# Reading an antibody interface with SdpR, replacement by replacement

The surface this antibody Fv covers on SdpR, a bacterial transcriptional repressor, combines a helix and its incoming loop, a neighbouring pair of strands, and part of the C-terminal tail. It is largely polar, with several lysines and an exposed proline. All structures and outcomes here are computed; none comes from an experiment.

Target: MSYLTEFFKIVSDETRLRIVILLAQGDLYVCQISGILNLSQPKVSKHLSKLRDLNYVVDERKEKYILYSLNLKDDVIKKLVQNIAENIEHYPVLSEDRKHLADKQIHLSQCKTKLPG

Starting design: VH: DVQLQESGPSLVKPSQTLSLTCSVTGDSVSDGFWSWIRKFPGNRLEYMGYVYEFDNAYYNPSLKSRISITRDTSKNQYYLDLNSVTTEDTATYYCANGDLEYWGQGTLVTVSA VL: DIVLTQSPATLSVTPGNSVSLSCRASQSVDDDLHWYQQKSHESPRLLIKAANERASGIPSRFSGSGSGTDFTLSINSVETEDFGMYFCQQSDREPATFGGGTKLEIK

The two are predicted to dock like this:
């Protein structure tokens, strides 16, 4: 029960929900998330740190960048996140984020150096 | 207890490069985001950019690629280089951490012939 | 860029009275709006972070409110050391931007 209520408290923040839904669609670097969400890199990094401290995401160093991946352990929460992502058209903010995820120019707009392959 | 302090010249001639150093104690420049801000005469503040992990940087587009922000983690310092300055770059320059909670005392840089 | 419009530009107040300073953003900045005080010849001092969270060491007479586009800094029972410039700053998106400031001066 505390894991479930804690997760809902954390994603009640619009920015953290947007990050979680993006990462459900693929692993991303901070600069990519910043460009997709049109948010500052320090703001995105702070929210990712909160998610990492609770083990909802994991990070991995890739050359000059850190790659973030979703790390949800609870099956009910995984299914809830998947269901939101599958019905994203009902949520204009999330739909716009997915459009930006598909647009490579926006995707890389905050990335100064070439990302690892 | 985080402290930042700017150092560098107070007078720079037009067309030259303005170079400033921020010395940090109480925290490591290898972690987090480290910013430069300037305040023009007339109290207008402009966020210039930051450097962060692996020497990645962000620069305000208003500076038209004249700006470079770098760091030296062995000295716990980070730097501002602003190229091709004009009298319009006369300002008080501040270094600050990423949350803009800790600021240096500021250094006035005058650009004049 | 997000434009932050502060009003009034100058606010004259007798010590002991309370005041409110306004900051309006050209687009929503969520709650990522911060307030700073700057006195003559000093660096900016963070007062309120994230719209309503007092920074460490800031007296309780300072408080912040608002979200989205409309934000207020309130100072209850203004003291003589409170006179100076006040700036709002947003960190929601890049570049971070500052308001034009409100000068708080003695009436």
């Amino acid at each position: 029960m505390s894991y479930l209520t804690e997760f809902f408290k954390i994603v009640s923040d619009e920015t953290r929900l947007r990050i979680v839904i993006l990462l459900a669609q693929g692993d991303l670097y901070v600069c990519q998330i910043s460009g997709i969400l049109n948010l500052s890199q320090p703001k995105v990094s702070k929210h990712l740190s909160k998610l990492r401290d609770l083990n909802y995401v994991v990070d991995e160093r890739k050359e000059k960048y850190i790659l973030y991946s979703l790390n949800l352990k609870d099956d009910v929460i995984k299914k809830l996140v998947q269901n939101i992502a599958e019905n994203i058209e009902h949520y204009p903010v999330l739909s716009e984020d997915r459009k930006h995820l598909a647009d490579k120019q926006i995707h890389l707009s905050q990335c100064k150096t070439k990302l690892p392959g | 207890d985080v402290q930042l302090q700017e150092s560098g010249p107070s007078l720079v001639k037009p067309s030259q490069t303005l170079s400033l150093t921020c010395s940090v104690t109480g925290d490591s420049v290898s972690d987090g985001f480290w910013s430069w801000i300037r305040k023009f005469p007339g109290n207008r503040l402009e966020y210039m950019g930051y450097v962060y992990e692996f020497d990645n940087a962000y620069y305000n587009p208003s500076l038209k690629s004249r700006i470079s922000i770098t760091r030296d983690t062995s000295k716990n310092q980070y730097y501002l280089d602003l190229n091709s300055v004009t009298t319009e770059d006369t300002a008080t320059y501040y270094c600050a951490n990423g949350d803009l909670e800790y600021w240096g005392q500021g250094t006035l840089v005058t650009v004049s012939a | 860029d997000i434009v932050l419009t502060q009003s009034p530009a100058t606010l004259s107040v007798t010590p002991g009275n309370s005041v409110s300073l306004s900051c309006r953003a050209s687009q929503s900045v969520d709650d990522d709006l911060h307030w700073y005080q700057q006195k003559s010849h000093e660096s900016p001092r963070l007062l309120i972070k994230a719209a309503n969270e007092r920074a460490s060491g800031i007296p309780s007479r300072f408080s912040g409110s608002g979200s989205g586009t409309d934000f207020t800094l309130s100072i209850n029972s203004v003291e003589t050391e409170d006179f100076g410039m006040y700036f709002c700053q947003q960190s929601d998106r890049e570049p971070a931007t500052f308001g034009g400031g409100t000068k708080l001066e003695i009436k």

H: and L: mark the binder's heavy and light chains, and unprefixed residues belong to the target. Numbering is sequential along each chain. Each candidate is built on and compared with the template, meaning the best design so far.

## H:Tyr52→Asn + L:Arg93→Asn

Put simply, this pair is predicted to make the binder stick far less tightly. In the template, H:Tyr52 in CDR-H2 packs against and hydrogen-bonds to Gln41, while L:Arg93 in CDR-L3 rests on Asn38. Asparagine is shorter than both and may not reach, but the candidate has no reliable pose to confirm that.

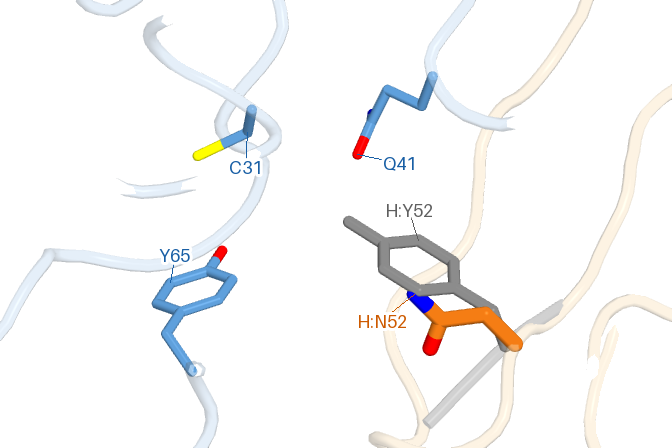
H:Tyr52→Asn overlaid on the template's pose near Cys31, Gln41 and Tyr65, with the old side chain gray, the new one orange and target residues blue. Only one of the repeated predictions is pictured each time, with dashes for its possible hydrogen bonds; the description keeps to bonds found in a majority of the models.

## H:Phe33→Leu

The H:Phe33→Leu variant, set against the template, is a weaker predicted binder. The CDR-H1 ring spans Gln41, Pro42 and Ser45 on the helix, whereas leucine reaches only Pro42. H:Tyr52 also loses its packing on Gln41, H:Tyr59 its hydrogen bond to Lys112, and H:Asp99 its salt bridge to Lys46, although L:Asp30 gains a bridge to Lys43. A broad ring probably seats this helix better than a branched chain.

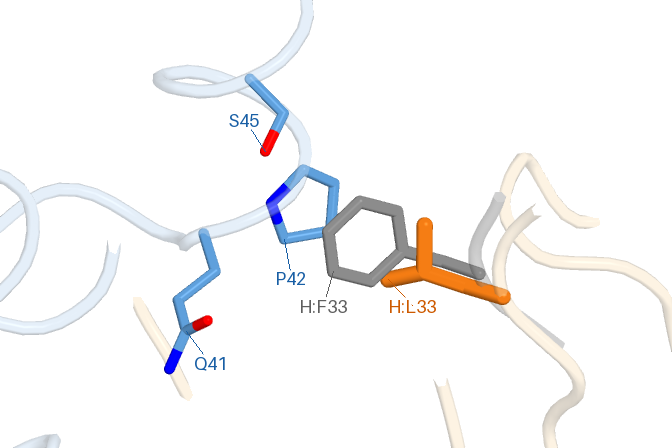
H:Phe33→Leu beside Gln41, Pro42 and Ser45.

## H:Phe33→Val + H:Phe54→Leu + H:Asp99→Tyr + L:Asp92→Ile

For this combination, predicted binding is much lower, and the pose is uncertain. It removes the rings lying on the helix and on Arg61, Lys64 and Tyr65. It also neutralises H:Asp99 and L:Asp92, which pair with Lys46 and Lys43. Losing acids opposite lysines is plausibly costly, though the effects cannot be separated.

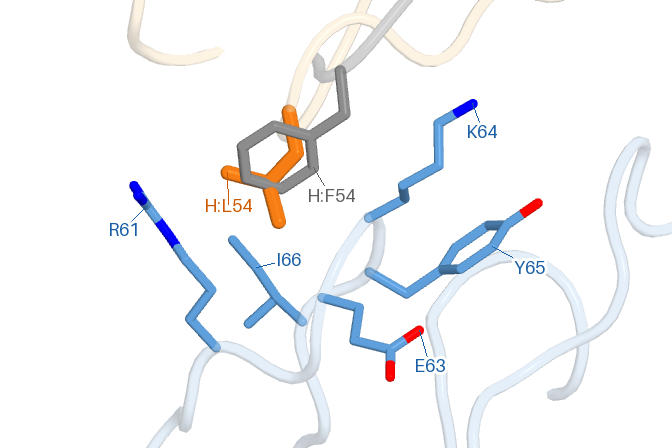
H:Phe54→Leu with Arg61, Lys64, Tyr65 and Ile66.

## H:Phe33→Leu + H:Tyr50→His + H:Tyr52→His + L:Ser91→Arg

The predicted effect of this set on binding is strongly negative, with no dependable pose. The aromatics around Gln41 and Pro42 all shrink. L:Ser91, whose backbone hydrogen-bonds to Ser40, becomes bulky and positive near an already basic surface. H:Phe33→Leu is unfavourable alone, and the others may compound it.

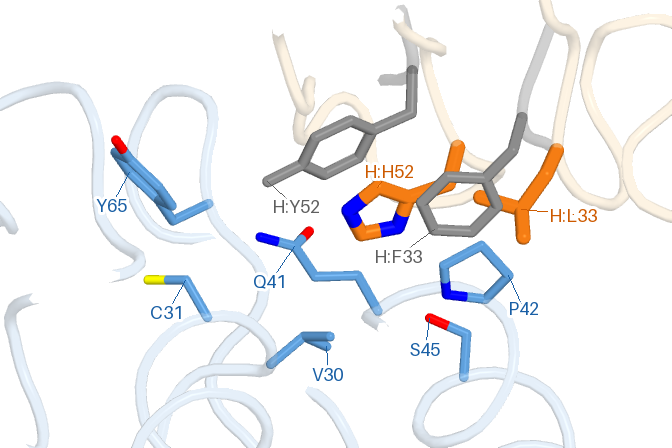
H:Phe33→Leu and H:Tyr52→His near Gln41, Pro42 and Ser45.

## H:Tyr50→Asp + H:Phe54→Tyr

Compared with the template, this pair produces much looser predicted binding and no trustworthy complex. H:Tyr50 packs on Pro42, whose nonpolar ring offers a carboxylate little. H:Phe54 only gains a hydroxyl beside the strands, so I suspect the aspartate, without proof.

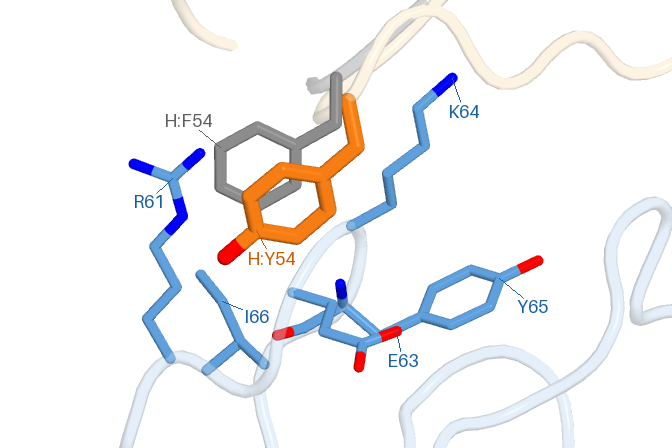
H:Phe54→Tyr overlaid on the template's pose near Arg61, Lys64 and Tyr65.

## H:Asn56→Phe + H:Ala57→Thr + L:Asp32→Ala + L:Asp92→Ala

According to the prediction, these replacements make the binder far worse at holding the target, leaving its placement unresolved. The alanines remove the carboxylates paired with Lys43, and phenylalanine cannot reproduce the hydrogen bond from H:Asn56 to the Lys64 backbone. Either loss could matter. H:Ala57 only grazes Lys112, so it has little contact to lose.

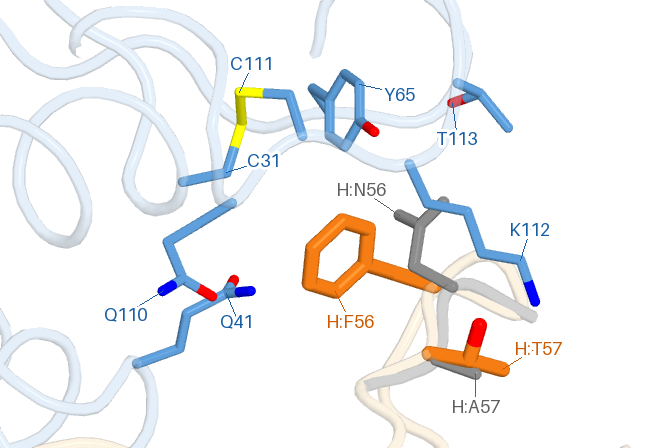
H:Asn56→Phe and H:Ala57→Thr overlaid on the template's pose near Tyr65 and Lys112.

## H:Phe54→Asp + H:Asn56→Ile + L:Asp30→Gly + L:Ala96→Tyr

Put simply, this candidate is expected to stick far less tightly, and no clear pose emerges. It gives up the H:Phe54 ring and the polar group of H:Asn56, both facing the strands. Removing L:Asp30 could relieve repulsion from Asp13, and L:Ala96 has no steady contact to lose, but any benefit there is hidden.

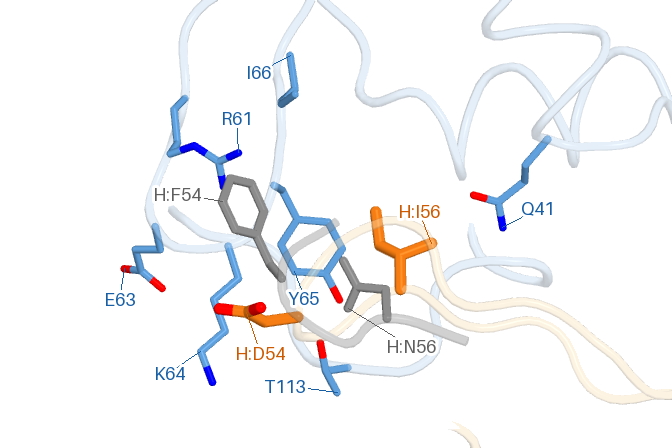
H:Phe54→Asp and H:Asn56→Ile near Arg61, Lys64 and Tyr65.

## L:Ala96→Phe

The L:Ala96→Phe variant is a stronger predicted binder than the template. Where alanine makes no steady contact, the CDR-L3 ring packs on Ser40 and Pro42, apparently filling spare room at the start of the helix. L:Glu94 gains a hydrogen bond to Gln110, while H:Tyr52 loses packing on Gln41, and H:Phe54 and H:Asn56 lose theirs on Tyr65. This becomes the template.

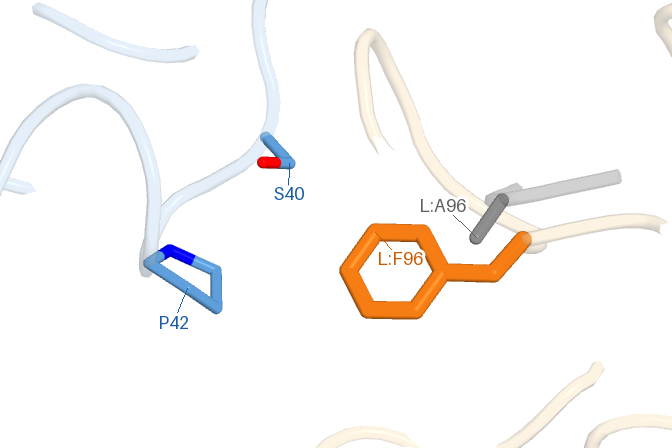
L:Ala96→Phe beside Ser40 and Pro42.

## H:Tyr50→Ala + H:Phe54→Tyr + H:Asp99→Glu + L:Ser91→Ala

For this set, predicted binding is far lower, without a credible pose. Alanine strips the H:Tyr50 ring from Pro42. The other changes look milder: glutamate keeps the charge facing Lys46, and L:Ser91 bonds to Ser40 through backbone that alanine retains. Again, loss of the H:Tyr50 ring coincides with H:Phe54→Tyr, so neither is isolated.

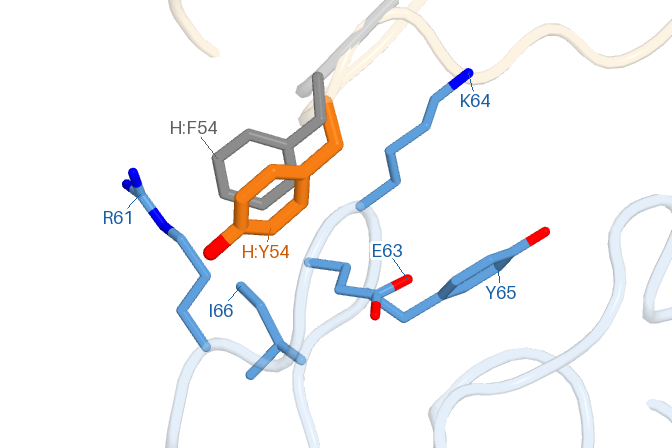
H:Phe54→Tyr overlaid on the template's pose near Arg61, Lys64 and Ile66.

## H:Phe33→Ile + L:Phe96→Asp

The modelled effect of this pair is strongly negative, and the binder's position becomes uncertain. Both original rings touch Pro42, with H:Phe33 also covering Ser45 and L:Phe96 covering Ser40. A branched chain and a charge are probably poor substitutes around the proline.

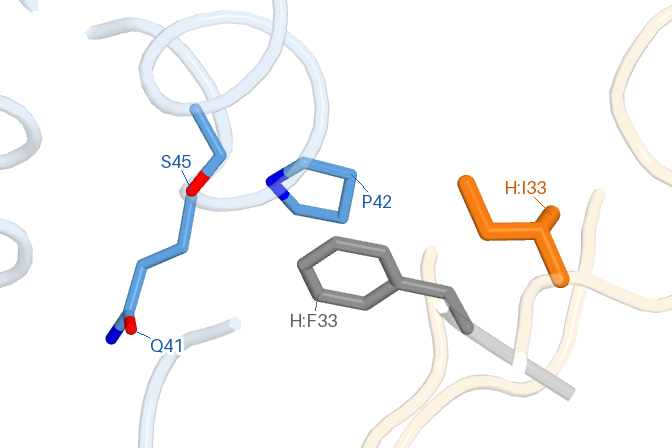
H:Phe33→Ile beside Gln41, Pro42 and Ser45.

## H:Asn56→His + L:Glu94→Asp

Relative to the template, this pair produces tighter predicted binding. Histidine keeps the hydrogen bond to the Lys64 backbone and adds packing on Tyr65, which H:Phe54 also regains. The shorter L:Asp94 still lies against Ser40 and bonds to the Gln41 backbone, but loses Gln110, and L:Phe96 slips off Ser40. A ring that also donates a hydrogen bond may suit this site, though either replacement could be responsible. Both carry forward.

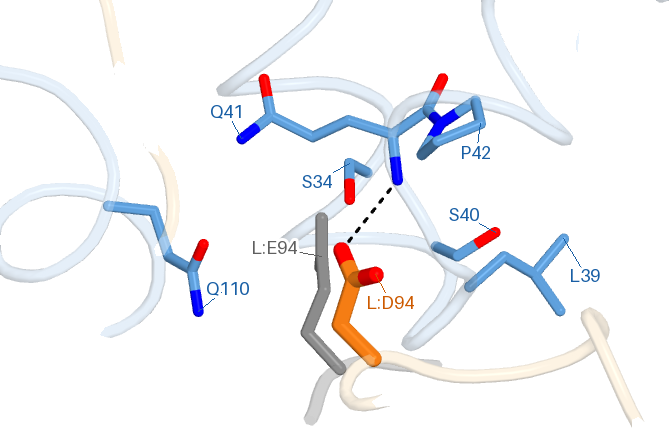
L:Glu94→Asp near Ser40, Gln41 and Gln110.

## H:Val29→Ile + H:Phe54→Gly + H:Ala57→Thr + L:Arg93→Lys

According to the prediction, this set makes the binder better at holding the target. L:Lys93 packs on Asn38 and hydrogen-bonds to its backbone, where arginine was only brushing Asn38 and Ser40. H:Ile29 makes no steady contact, and H:Thr57 just skims Lys112.

Glycine surrenders the ring's packing on Arg61, Lys64, Tyr65 and Ile66, retaining only a light touch on Lys64, against which H:His56 now packs. Perhaps glycine lets CDR-H2 settle differently, but no single replacement can take credit. The whole set enters the template.

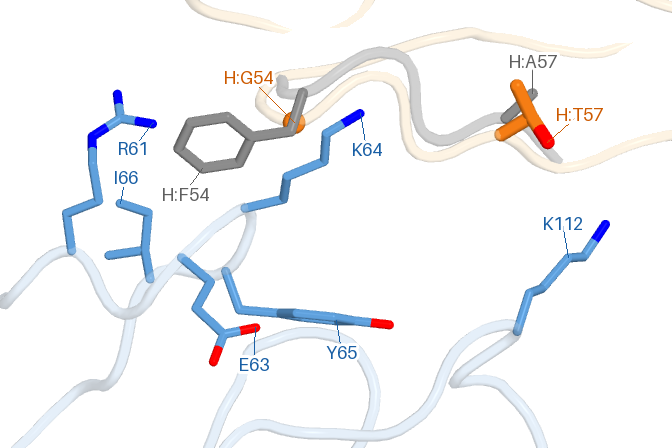
H:Phe54→Gly and H:Ala57→Thr near Arg61, Lys64, Tyr65 and Lys112.

## H:Tyr59→Trp

Put simply, H:Tyr59→Trp is predicted to make the binder stick less tightly. Tyrosine only grazes Lys112, and tryptophan finds no steady partner. The larger losses lie elsewhere in CDR-H2: H:Tyr52 lets go of Gln41, and H:His56 loses its bond to the Lys64 backbone. The bulkier ring may displace the loop.

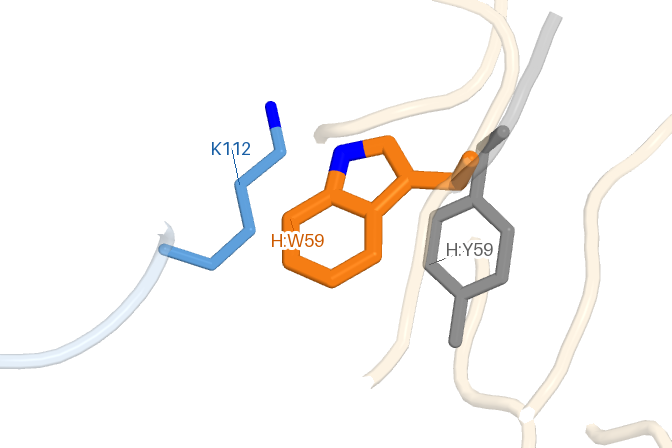
H:Tyr59→Trp near Lys112.

## H:Tyr50→His

The H:Tyr50→His variant is a weaker predicted binder than the template. Both side chains hydrogen-bond to Gln41 and pack on Pro42, so the contacts do not explain the drop. A smaller, more polar ring may simply cover the proline less well.

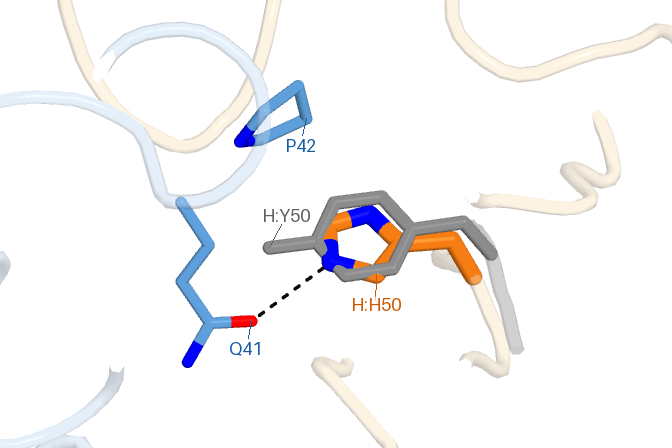
H:Tyr50→His beside Gln41 and Pro42.

## H:Tyr50→Arg + H:His56→Trp + H:Tyr58→Asn + L:Asp92→Glu

For this combination, computed binding is much lower, with no convincing pose. Arginine puts a charge where tyrosine meets Gln41 and Pro42, and tryptophan may crowd Lys64 and Tyr65. Glutamate lengthens the acid paired with Lys43, while H:Tyr58 has only a marginal contact with Gln110 to lose. The individual costs are unknown.

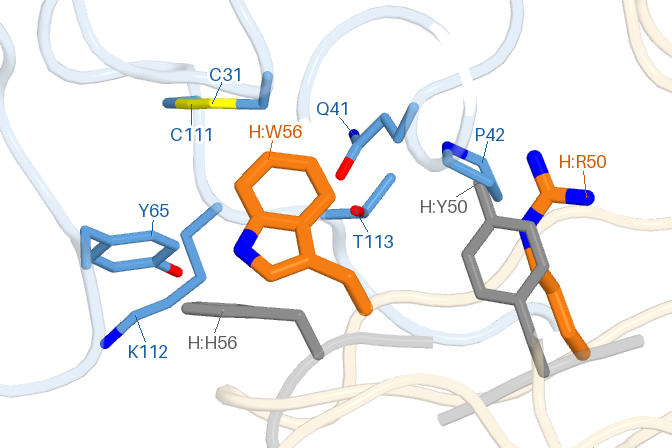
H:His56→Trp and H:Tyr50→Arg near Gln41, Pro42 and Tyr65.

## H:Tyr52→Phe + H:Gly54→Asp + L:Lys93→Arg + L:Asp94→Asn

The predicted effect of this set is strongly negative, and its pose is unreliable. Phenylalanine lacks the hydroxyl for bonding to Gln41, and aspartate restricts the backbone freedom of H:Gly54. In CDR-L3, the lysine bonded to Asn38 reverts and the residue beside Ser40 and Gln41 loses its charge. Modest changes may add up here.

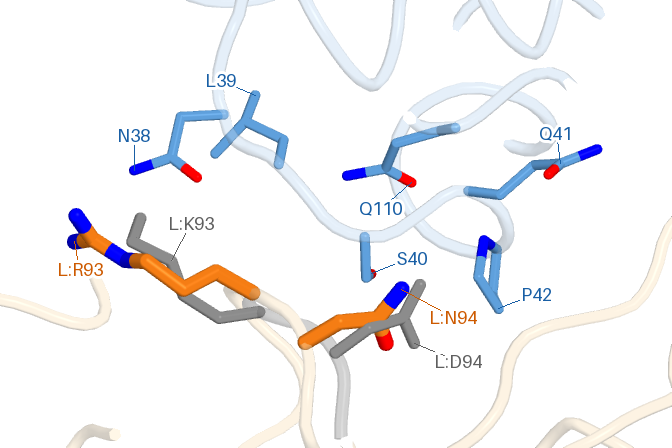
L:Asp94→Asn and L:Lys93→Arg near Asn38, Ser40 and Gln41.

## The resulting design

The best design carries H:Val29→Ile + H:Phe54→Gly + H:Asn56→His + H:Ala57→Thr + L:Arg93→Lys + L:Glu94→Asp + L:Ala96→Phe. Its predicted binding is far better than the start's, and its interface is modelled with confidence.

Final design: VH: DVQLQESGPSLVKPSQTLSLTCSVTGDSISDGFWSWIRKFPGNRLEYMGYVYEGDHTYYNPSLKSRISITRDTSKNQYYLDLNSVTTEDTATYYCANGDLEYWGQGTLVTVSA VL: DIVLTQSPATLSVTPGNSVSLSCRASQSVDDDLHWYQQKSHESPRLLIKAANERASGIPSRFSGSGSGTDFTLSINSVETEDFGMYFCQQSDKDPFTFGGGTKLEIK

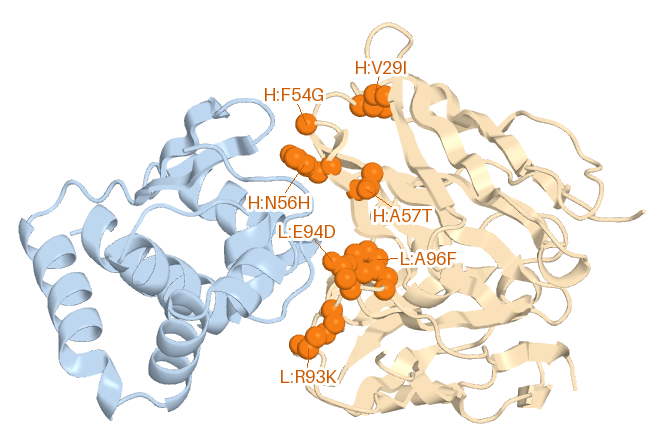
The whole final complex, with the target pale blue, the binder pale orange and side chains differing from the start as orange spheres.

## What SdpR wants from a binder

The predictions favour aromatic cover around Gln41 and Pro42. H:Phe33, H:Tyr50 and L:Phe96 have the clearest support, each from a lone replacement. H:Tyr52 adds packing and a hydrogen bond to Gln41.

Around that core, the favoured model places acids opposite basic residues: L:Asp30, L:Asp32 and L:Asp92 at Lys43, H:Glu53 at Arg61, and H:Asp55 at Lys64. Polar side chains meet exposed backbone, with H:His56 at Lys64, L:Lys93 at Asn38 and L:Asp94 at Gln41, while the backbones of L:Ser91 and L:Asp92 hold Ser40. These preferences rest on contacts and combined replacements, so they are less certain. A ring at H:54 appears dispensable, at least with glycine and its accompanying changes.

The predictions argue against shrinking the rings around Pro42 or putting tryptophan at H:59 and, more tentatively, against placing charge on the proline or removing the acids facing Lys43.